# Refining a minibinder against a pyridoxamine 5'-phosphate oxidase family protein

The target is a pyridoxamine 5'-phosphate oxidase family protein from an Acidimicrobiia bacterium, possibly a single domain: MEDLTKPRANALLENEPVGRLGVVSDGDPYVTGCSFVHHEGTVYLRTAPGKRLSAIEAHPRVCLEVSTWESSTGEWRSIVAMGTAHLVDDPDVEALAIRLLREKYRRITRSRLEMAPDEPGADGVVVAIDLDETSARTSGTGLDDGMNPGRL

The starting design is an 89-residue minibinder: GIKITEREFDKILEAIGNGDKDRLIELLANIADKNGDVSDEEIIEFAAPFLVLLPDIDFESIRKNFGKDFAKELMKKVKERRKERRKKQ

Backbone model:
């Protein structure tokens, strides 16, 4: 088991569609899947009202896990990142986050999607997570360093 | 071809994030229906890239929304894209 190099950790964040977000809900751990995008040390996601959002509002310290596993080789890569979450209320930051999410998933799917005119207003709330501590690991082979905290 | 709204794209991302395969398939089917006269190939090329992102997508899940014959072709494309995605990673 080795530390994942910074370029490999960034590739994991850029290419994996789903992560697991850990929150504290009434003193208990609560983990849910999320679509996310990473940009300059911050992770953005959209979430509907519900248990996860209520937990974030009550206790903003969160943990994001992103991993992949290749069954043909047995290679795995994982990042576990701690961060502090807040609801985005700046419309410019909200628009940036939504655009980055769409750009990531359009690239991942390799689809040439044509966009139709939209109705005003998106559903859900944008949450920003300022990452501050990360641990990036891999099963081995050709990897050098993991990510340093605060270097994402 | 198939056009989607930004709101529809956001709903697809939410379903993928939640791992909600039934919701994802239903969304994709409804979007295809709204686009009028689209060919089976156009629907497959639209839907498969999203479906590949959930590992538990299977024939039975797809057949519920698309019918038996089309589900076979769509699942074939999903399996093909899964294989190609693994080669690039």
């Amino acid at each position: 088991m080795e530390d994942l190099t910074k370029p490999r950790a960034n590739a994991l964040l850029e290419n994996e569609p789903v992560g697991r977000l850990g929150v504290v809900s009434d003193g208990d751990p609560y983990v849910t899947g999320c679509s996310f995008v990473h940009h300059e040390g911050t992770v953005y996601l959209r979430t509907a009202p519900g248990k996860r959002l209520s937990a974030i509002e009550a206790h903003p310290r969160v943990c994001l896990e992103v991993s992949t596993w290749e069954s043909s080789t047995g290679e795995w890569r994982s990042i576990v990142a701690m961060g502090t979450a807040h609801l985005v209320d700046d419309p410019d930051v909200e628009a940036l986050a939504i655009r980055l999410l769409r750009e990531k998933y359009r690239r991942i799917t390799r689809s040439r999607l044509e966009m139709a005119p939209d109705e005003p207003g998106a559903d859900g709330v944008v949450v920003a997570i300022d990452l501050d501590e990360t641990s990036a690991r891999t099963s081995g082979t050709g990897l050098d360093d993991g990510m340093n905290p605060g270097r994402l | 071809g198939i056009k989607i709204t930004e709101r529809e794209f956001d709903k697809i991302l939410e379903a993928i994030g939640n791992g909600d395969k039934d919701r994802l398939i239903e969304l994709l089917a409804n979007i295809a229906d709204k686009n009028g006269d689209v060919s089976d190939e156009e629907i497959i090329e639209f839907a498969a890239p999203f479906l590949v992102l959930l590992p538990d997508i299977d024939f039975e899940s797809i057949r519920k929304n698309f019918g038996k014959d089309f589900a076979k072709e769509l699942m074939k494309k999903v399996k093909e894209r899964r294989k190609e995605r693994r080669k690039k990673q």

The binder's first strand pairs with the target's backbone at Glu114 and Ala116. Its first helix lies against target Arg46, Arg102 and Tyr105, its third helix covers target Ile108, Thr109 and Leu113, and its fifth ends near target Arg110.

All structures and binding changes here are computed predictions, not measurements. Each variant is made from, and compared with, the best design so far, called the template.

1. The variant has arginine in place of Lys88, which sits near the like charge of target Arg110. Should the binder carry this replacement, its affinity is predicted to rise. Arg88 rests against target Arg110 and hydrogen-bonds to the backbone of target Ile108. Its flat guanidinium group probably allows stacking despite the shared charge. The variant becomes the template.

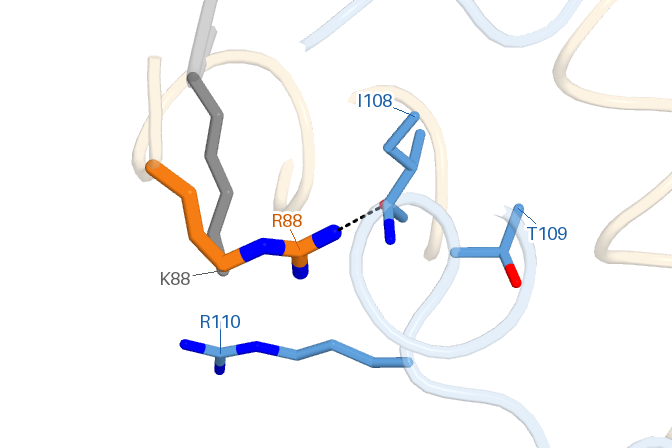
Arginine (orange) in place of Lys88 (gray), with target Ile108, Thr109 and Arg110 (blue). Dashes in these pictures mark polar contacts in a single prediction; some don't hold up in repeat predictions, and the text doesn't count them.

2. Isoleucine goes in place of Leu13, a first-helix residue touching target Val18 and Ser35. Predicted binding improves greatly. Ile13 lies against target Arg102 and Tyr105, with a backbone hydrogen bond to target Ser35, while binder Asp10 gains a salt bridge to target Arg102. The differently branched side chain may seat the helix better. Ile13 is carried forward.

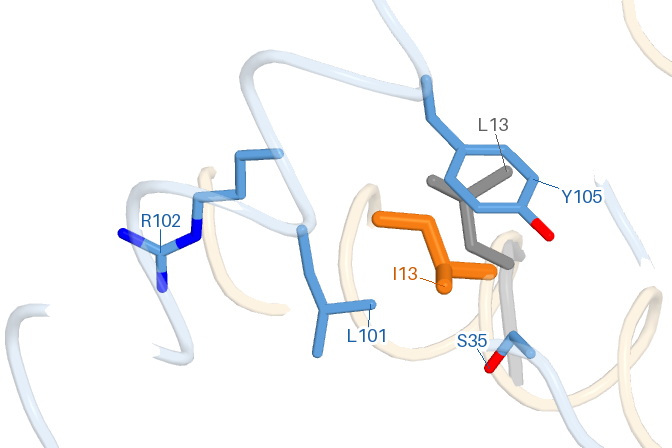
Isoleucine in place of Leu13, old binder overlaid on the new pose, with target Ser35, Leu101, Arg102 and Tyr105.

3. The variant has aspartate in place of Glu45, a third-helix residue with no lasting target contact. Its predicted affinity is compromised. Asp45 makes no steady contact either, and contacts elsewhere are both gained and lost, leaving no clear explanation. The template stands.

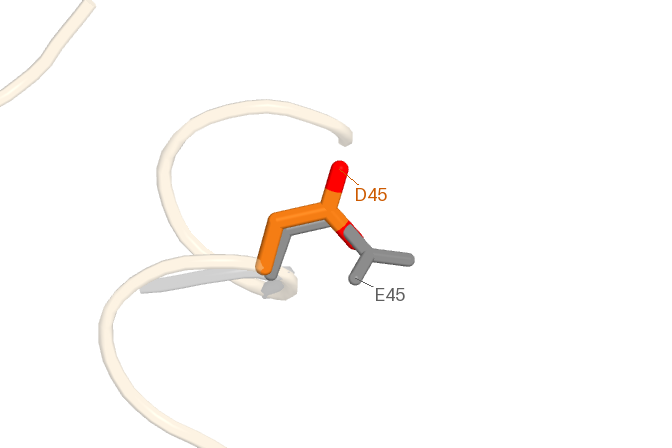
Aspartate in place of Glu45, old binder overlaid on the new pose, with no target residue nearby.

4. Glycine goes in place of Pro49, which meets target Thr109 from the third helix. With this replacement applied, modelled binding is maintained. Gly49 only grazes that threonine, and binder Phe50 and Leu53 lose some packing, but binder Ile2 gains a backbone hydrogen bond to target Glu114. These changes may offset one another. The template keeps proline.

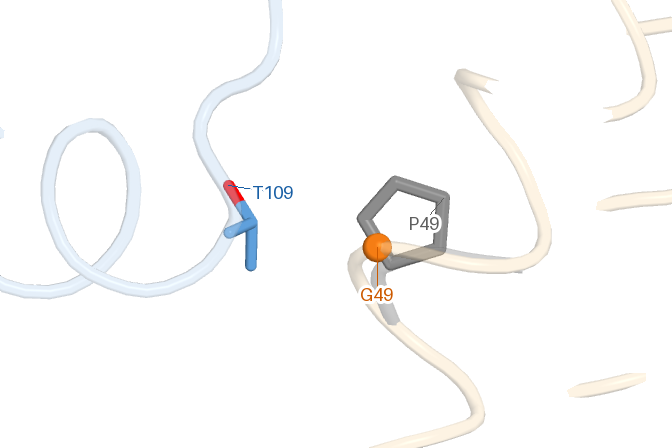
Glycine in place of Pro49, beside target Thr109.

5. The variant has serine in place of Arg63, a fourth-helix residue outside the interface. The computed consequence for complex formation is little or no difference. Ser63 also stays clear of the target, suggesting that the interface does not depend on this side chain. The replacement is not kept.

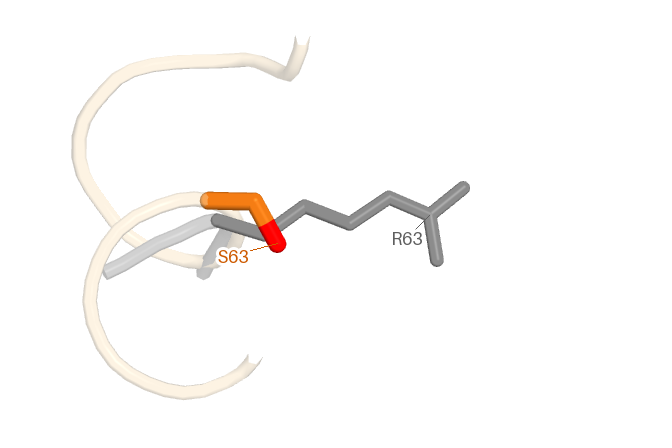
Serine in place of Arg63, with no target residue nearby.

6. Glutamate goes in place of Lys77, which lies in the fifth helix without a stable target contact. Should the binder carry it, affinity is expected to fall sharply. Glu77 finds no partner, yet the binder shifts, and its Glu6 packs against target Arg46 instead of Arg102. The charge reversal may act through the binder's fold or longer-range electrostatics. The template is unchanged.

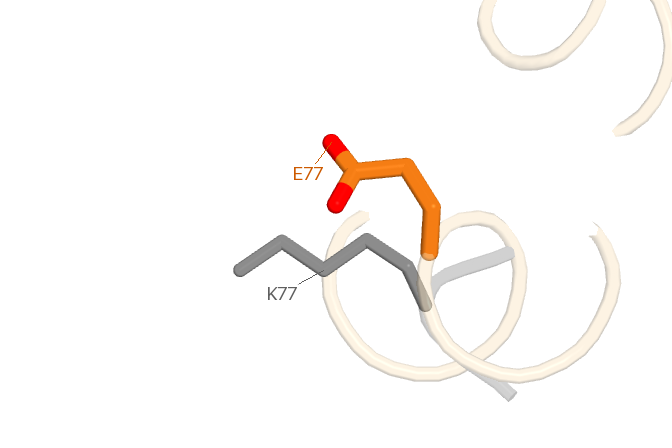
Glutamate in place of Lys77, with no target residue close enough to show.

7. The variant has lysine in place of Arg82, another fifth-helix residue with no regular partner on the target. Predicted binding deteriorates badly. Lys82 gains no contact, while binder Glu6 and Phe9 lose their packing against target Arg102 and Arg106, respectively. Since the charge is preserved, arginine's shape or hydrogen bonding may matter within the binder, though the contacts do not establish this. Arg82 stays.

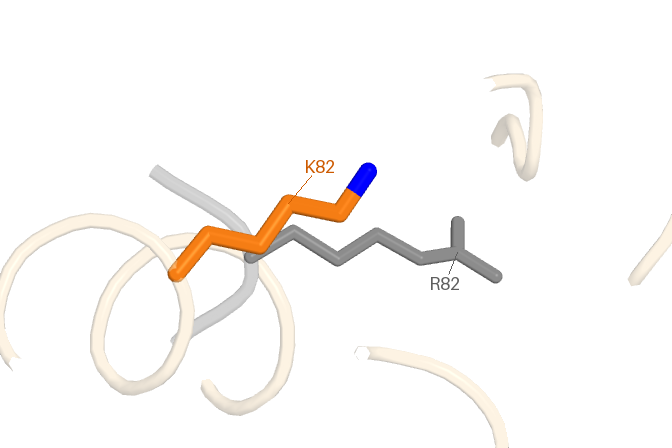
Lysine in place of Arg82, with no target residue nearby.

8. This variant combines serine in place of Thr5, glutamine in place of Asp10 and glutamine in place of Ile16. In the template, Thr5 brushes the target from Met115 to Asp118, Asp10 forms salt bridges with target Arg46 and Arg102, and Ile16 leans on target Tyr105. Predicted affinity is severely compromised. Ser5 and Gln10 only skim the target, Gln16 meets target Val18, and the binder shifts. Removing the acid between the target's arginines is a plausible cause, but no replacement is tested alone. None is kept.

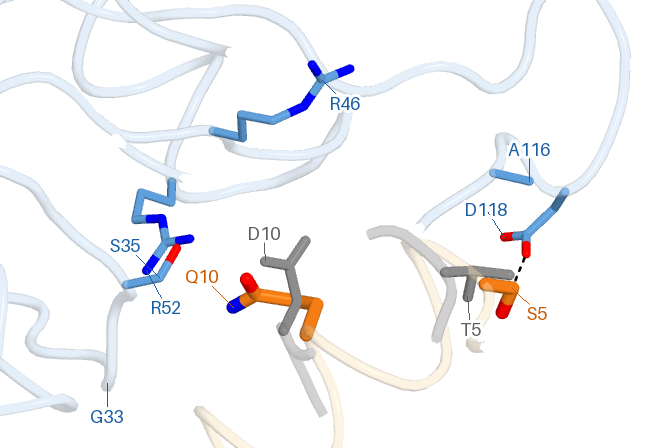
Glutamine in place of Asp10 and serine in place of Thr5, old binder overlaid on the new pose, with target Gly33, Ser35, Arg46, Arg52, Ala116 and Asp118.

9. Alanine goes in place of Phe9, whose ring lies among target Arg102, Tyr105, Arg106 and Met115. With this replacement applied, modelled binding is greatly reduced. Of those partners, Ala9 retains only Tyr105. The pose changes, and binder Asp10 loses its salt bridge to target Arg102. A methyl group is probably too small to fill this space. The template stands.

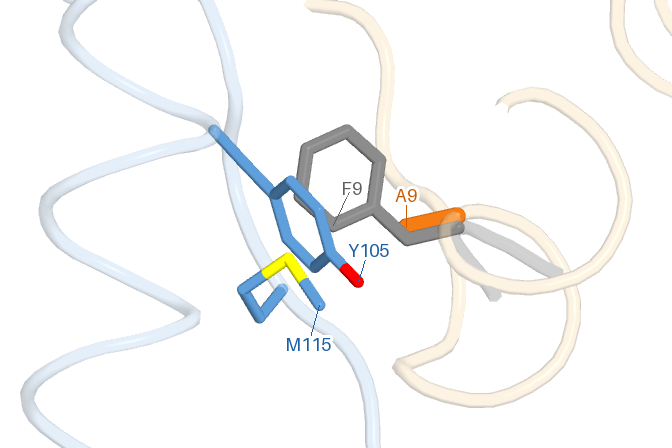
Alanine in place of Phe9, old binder overlaid on the new pose, with target Tyr105 and Met115.

10. This variant combines leucine in place of Phe9, aspartate in place of Glu45 and glycine in place of Pro49. Beforehand, Phe9 has the partners just described, Glu45 has none, and Pro49 touches target Thr109. The computed consequence for complex formation is a gain. Leu9 fits against target Arg102, Arg106 and Leu113, while Asp45 and Gly49 make little or no contact. Binder Ile2 now pairs with the backbone of target Arg112 and Glu114.

Leucine may supply enough nonpolar bulk while allowing longer strand pairing. Singly, Asp45 is unfavorable and Gly49 neutral, but Leu9 is never tried alone, so the credit belongs to the combination. All three enter the template.

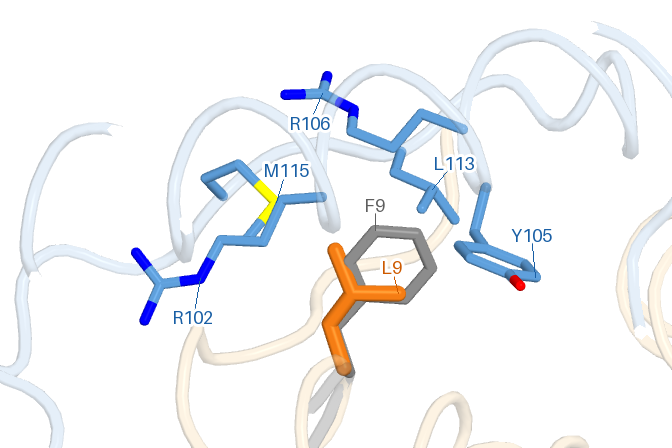
Leucine in place of Phe9, with target Arg102, Tyr105, Arg106, Leu113 and Met115.

11. The variant has histidine in place of Gly49, aspartate in place of Glu84 and asparagine in place of Gln89. Gly49 grazes target Thr109, Glu84 has no steady partner, and the terminal Gln89 hydrogen-bonds to target Glu16, Thr68 and Arg77. Should the binder carry all three, its affinity is predicted to fall. His49 contacts the target from Thr109 to Ser111, but binder Leu53 leaves target Ile108 and Thr109, and Asn89 keeps only the backbone hydrogen bond to target Arg77. Crowding by histidine or the shorter reach of asparagine could contribute. The template is unchanged.

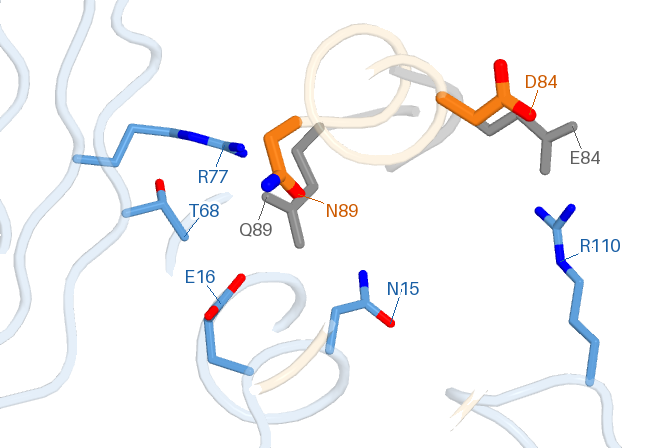
Asparagine in place of Gln89 and aspartate in place of Glu84, with target Asn15, Glu16, Thr68, Arg77 and Arg110.

12. Glutamate goes in place of Lys77 on the current template, where the lysine still has no stable target contact. Predicted binding deteriorates steeply. Glu77 again makes no steady contact, but the binder shifts, and its Glu6 and Leu9 lose hold of target Arg102. The same result on two templates supports an indirect role for this position. Lys77 stays.

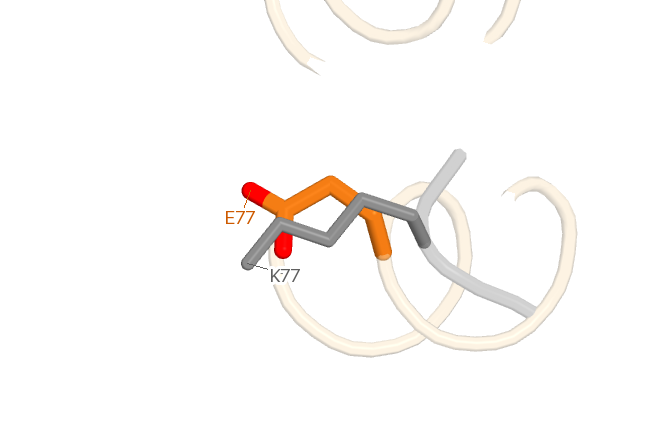
Glutamate in place of Lys77, with no target residue nearby.

13. This variant combines glycine in place of Asp37, serine in place of Gly49 and glutamate in place of Arg81. Asp37 lies in a loop off the interface, Gly49 grazes target Thr109, and Arg81 hydrogen-bonds to that threonine's backbone. Predicted affinity is essentially unaltered. Gly37 stays clear, Ser49 touches target Thr109 and hydrogen-bonds to target Ser111, and Glu81 loses the arginine's bond. Binder Arg85 gains one to the backbone of target Ile108, so the changes may balance or simply matter little. None is kept.

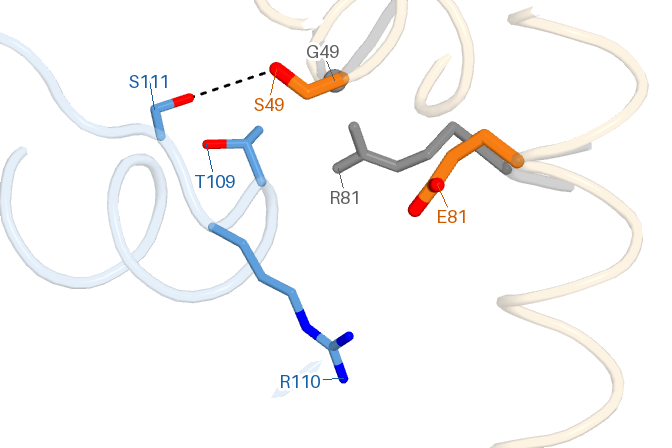
Serine in place of Gly49 and glutamate in place of Arg81, with target Thr109, Arg110 and Ser111.

14. The variant has only glutamate in place of Arg81, the fifth-helix partner of target Thr109. With this replacement applied, modelled binding is maintained. Glu81 leaves the target, and binder Arg85 again reaches the backbone of target Ile108, perhaps compensating. The cost of reversing a charge on this helix thus appears to depend on position. The template stands.

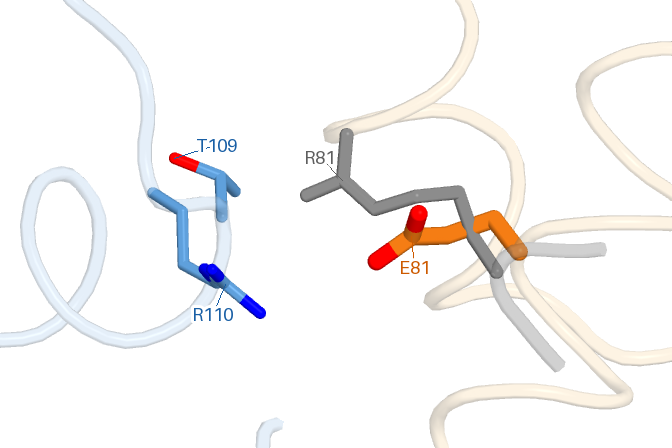
Glutamate in place of Arg81, with target Thr109 and Arg110.

15. Proline goes in place of Arg85, which hydrogen-bonds to the backbone of target Asn15. The computed consequence for complex formation is no appreciable difference. Pro85 gives up that bond, and binder Gln89 loses its bond to target Thr68. Proline usually disrupts helices, but may do little harm so near the chain's end. The replacement is not kept.

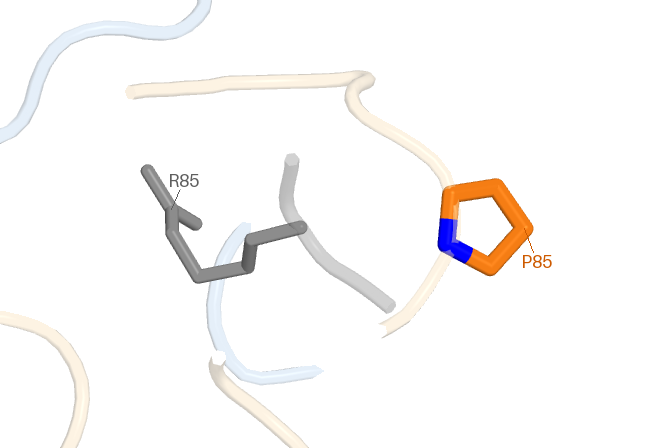
Proline in place of Arg85, old binder overlaid on the new pose, with no target residue close enough to show.

The best design overall is variant 10, which carries Leu9, Ile13, Asp45, Gly49 and Arg88 and is predicted to bind far better than the start: GIKITERELDKIIEAIGNGDKDRLIELLANIADKNGDVSDEEIIDFAAGFLVLLPDIDFESIRKNFGKDFAKELMKKVKERRKERRKRQ

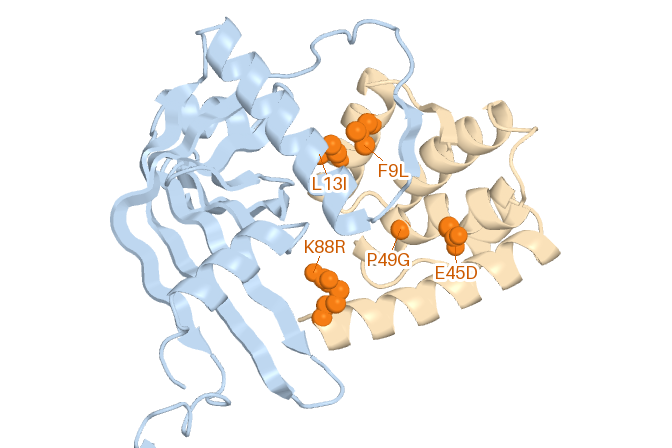
The final complex, with the target pale blue, the binder pale orange and side chains that differ from the start as orange spheres.

The predictions favor a binder whose Ile2 and Ile4 pair with the target's backbone from Arg112 to Ala116, and whose first helix closely engages target Arg102. That helix does best with a bulky nonpolar residue at position 9 and isoleucine at 13, alongside acids at 6 and 10 that meet the target's arginines. Nonpolar Phe46, Phe50 and Leu53 on the binder cover the patch around target Ile108, Thr109 and Leu113. At the binder's tail, arginine is preferred to lysine at 88, and glutamine's reach may help at 89.

Binder positions 63, 81 and 85 tolerate the replacements tried, and 49 accepts small residues. The predictions argue against alanine at 9, the combined polar replacements at 5, 10 and 16, and aspartate at 45 on its own. They also strongly disfavor glutamate at 77 and lysine at 82, even though neither position steadily touches the target.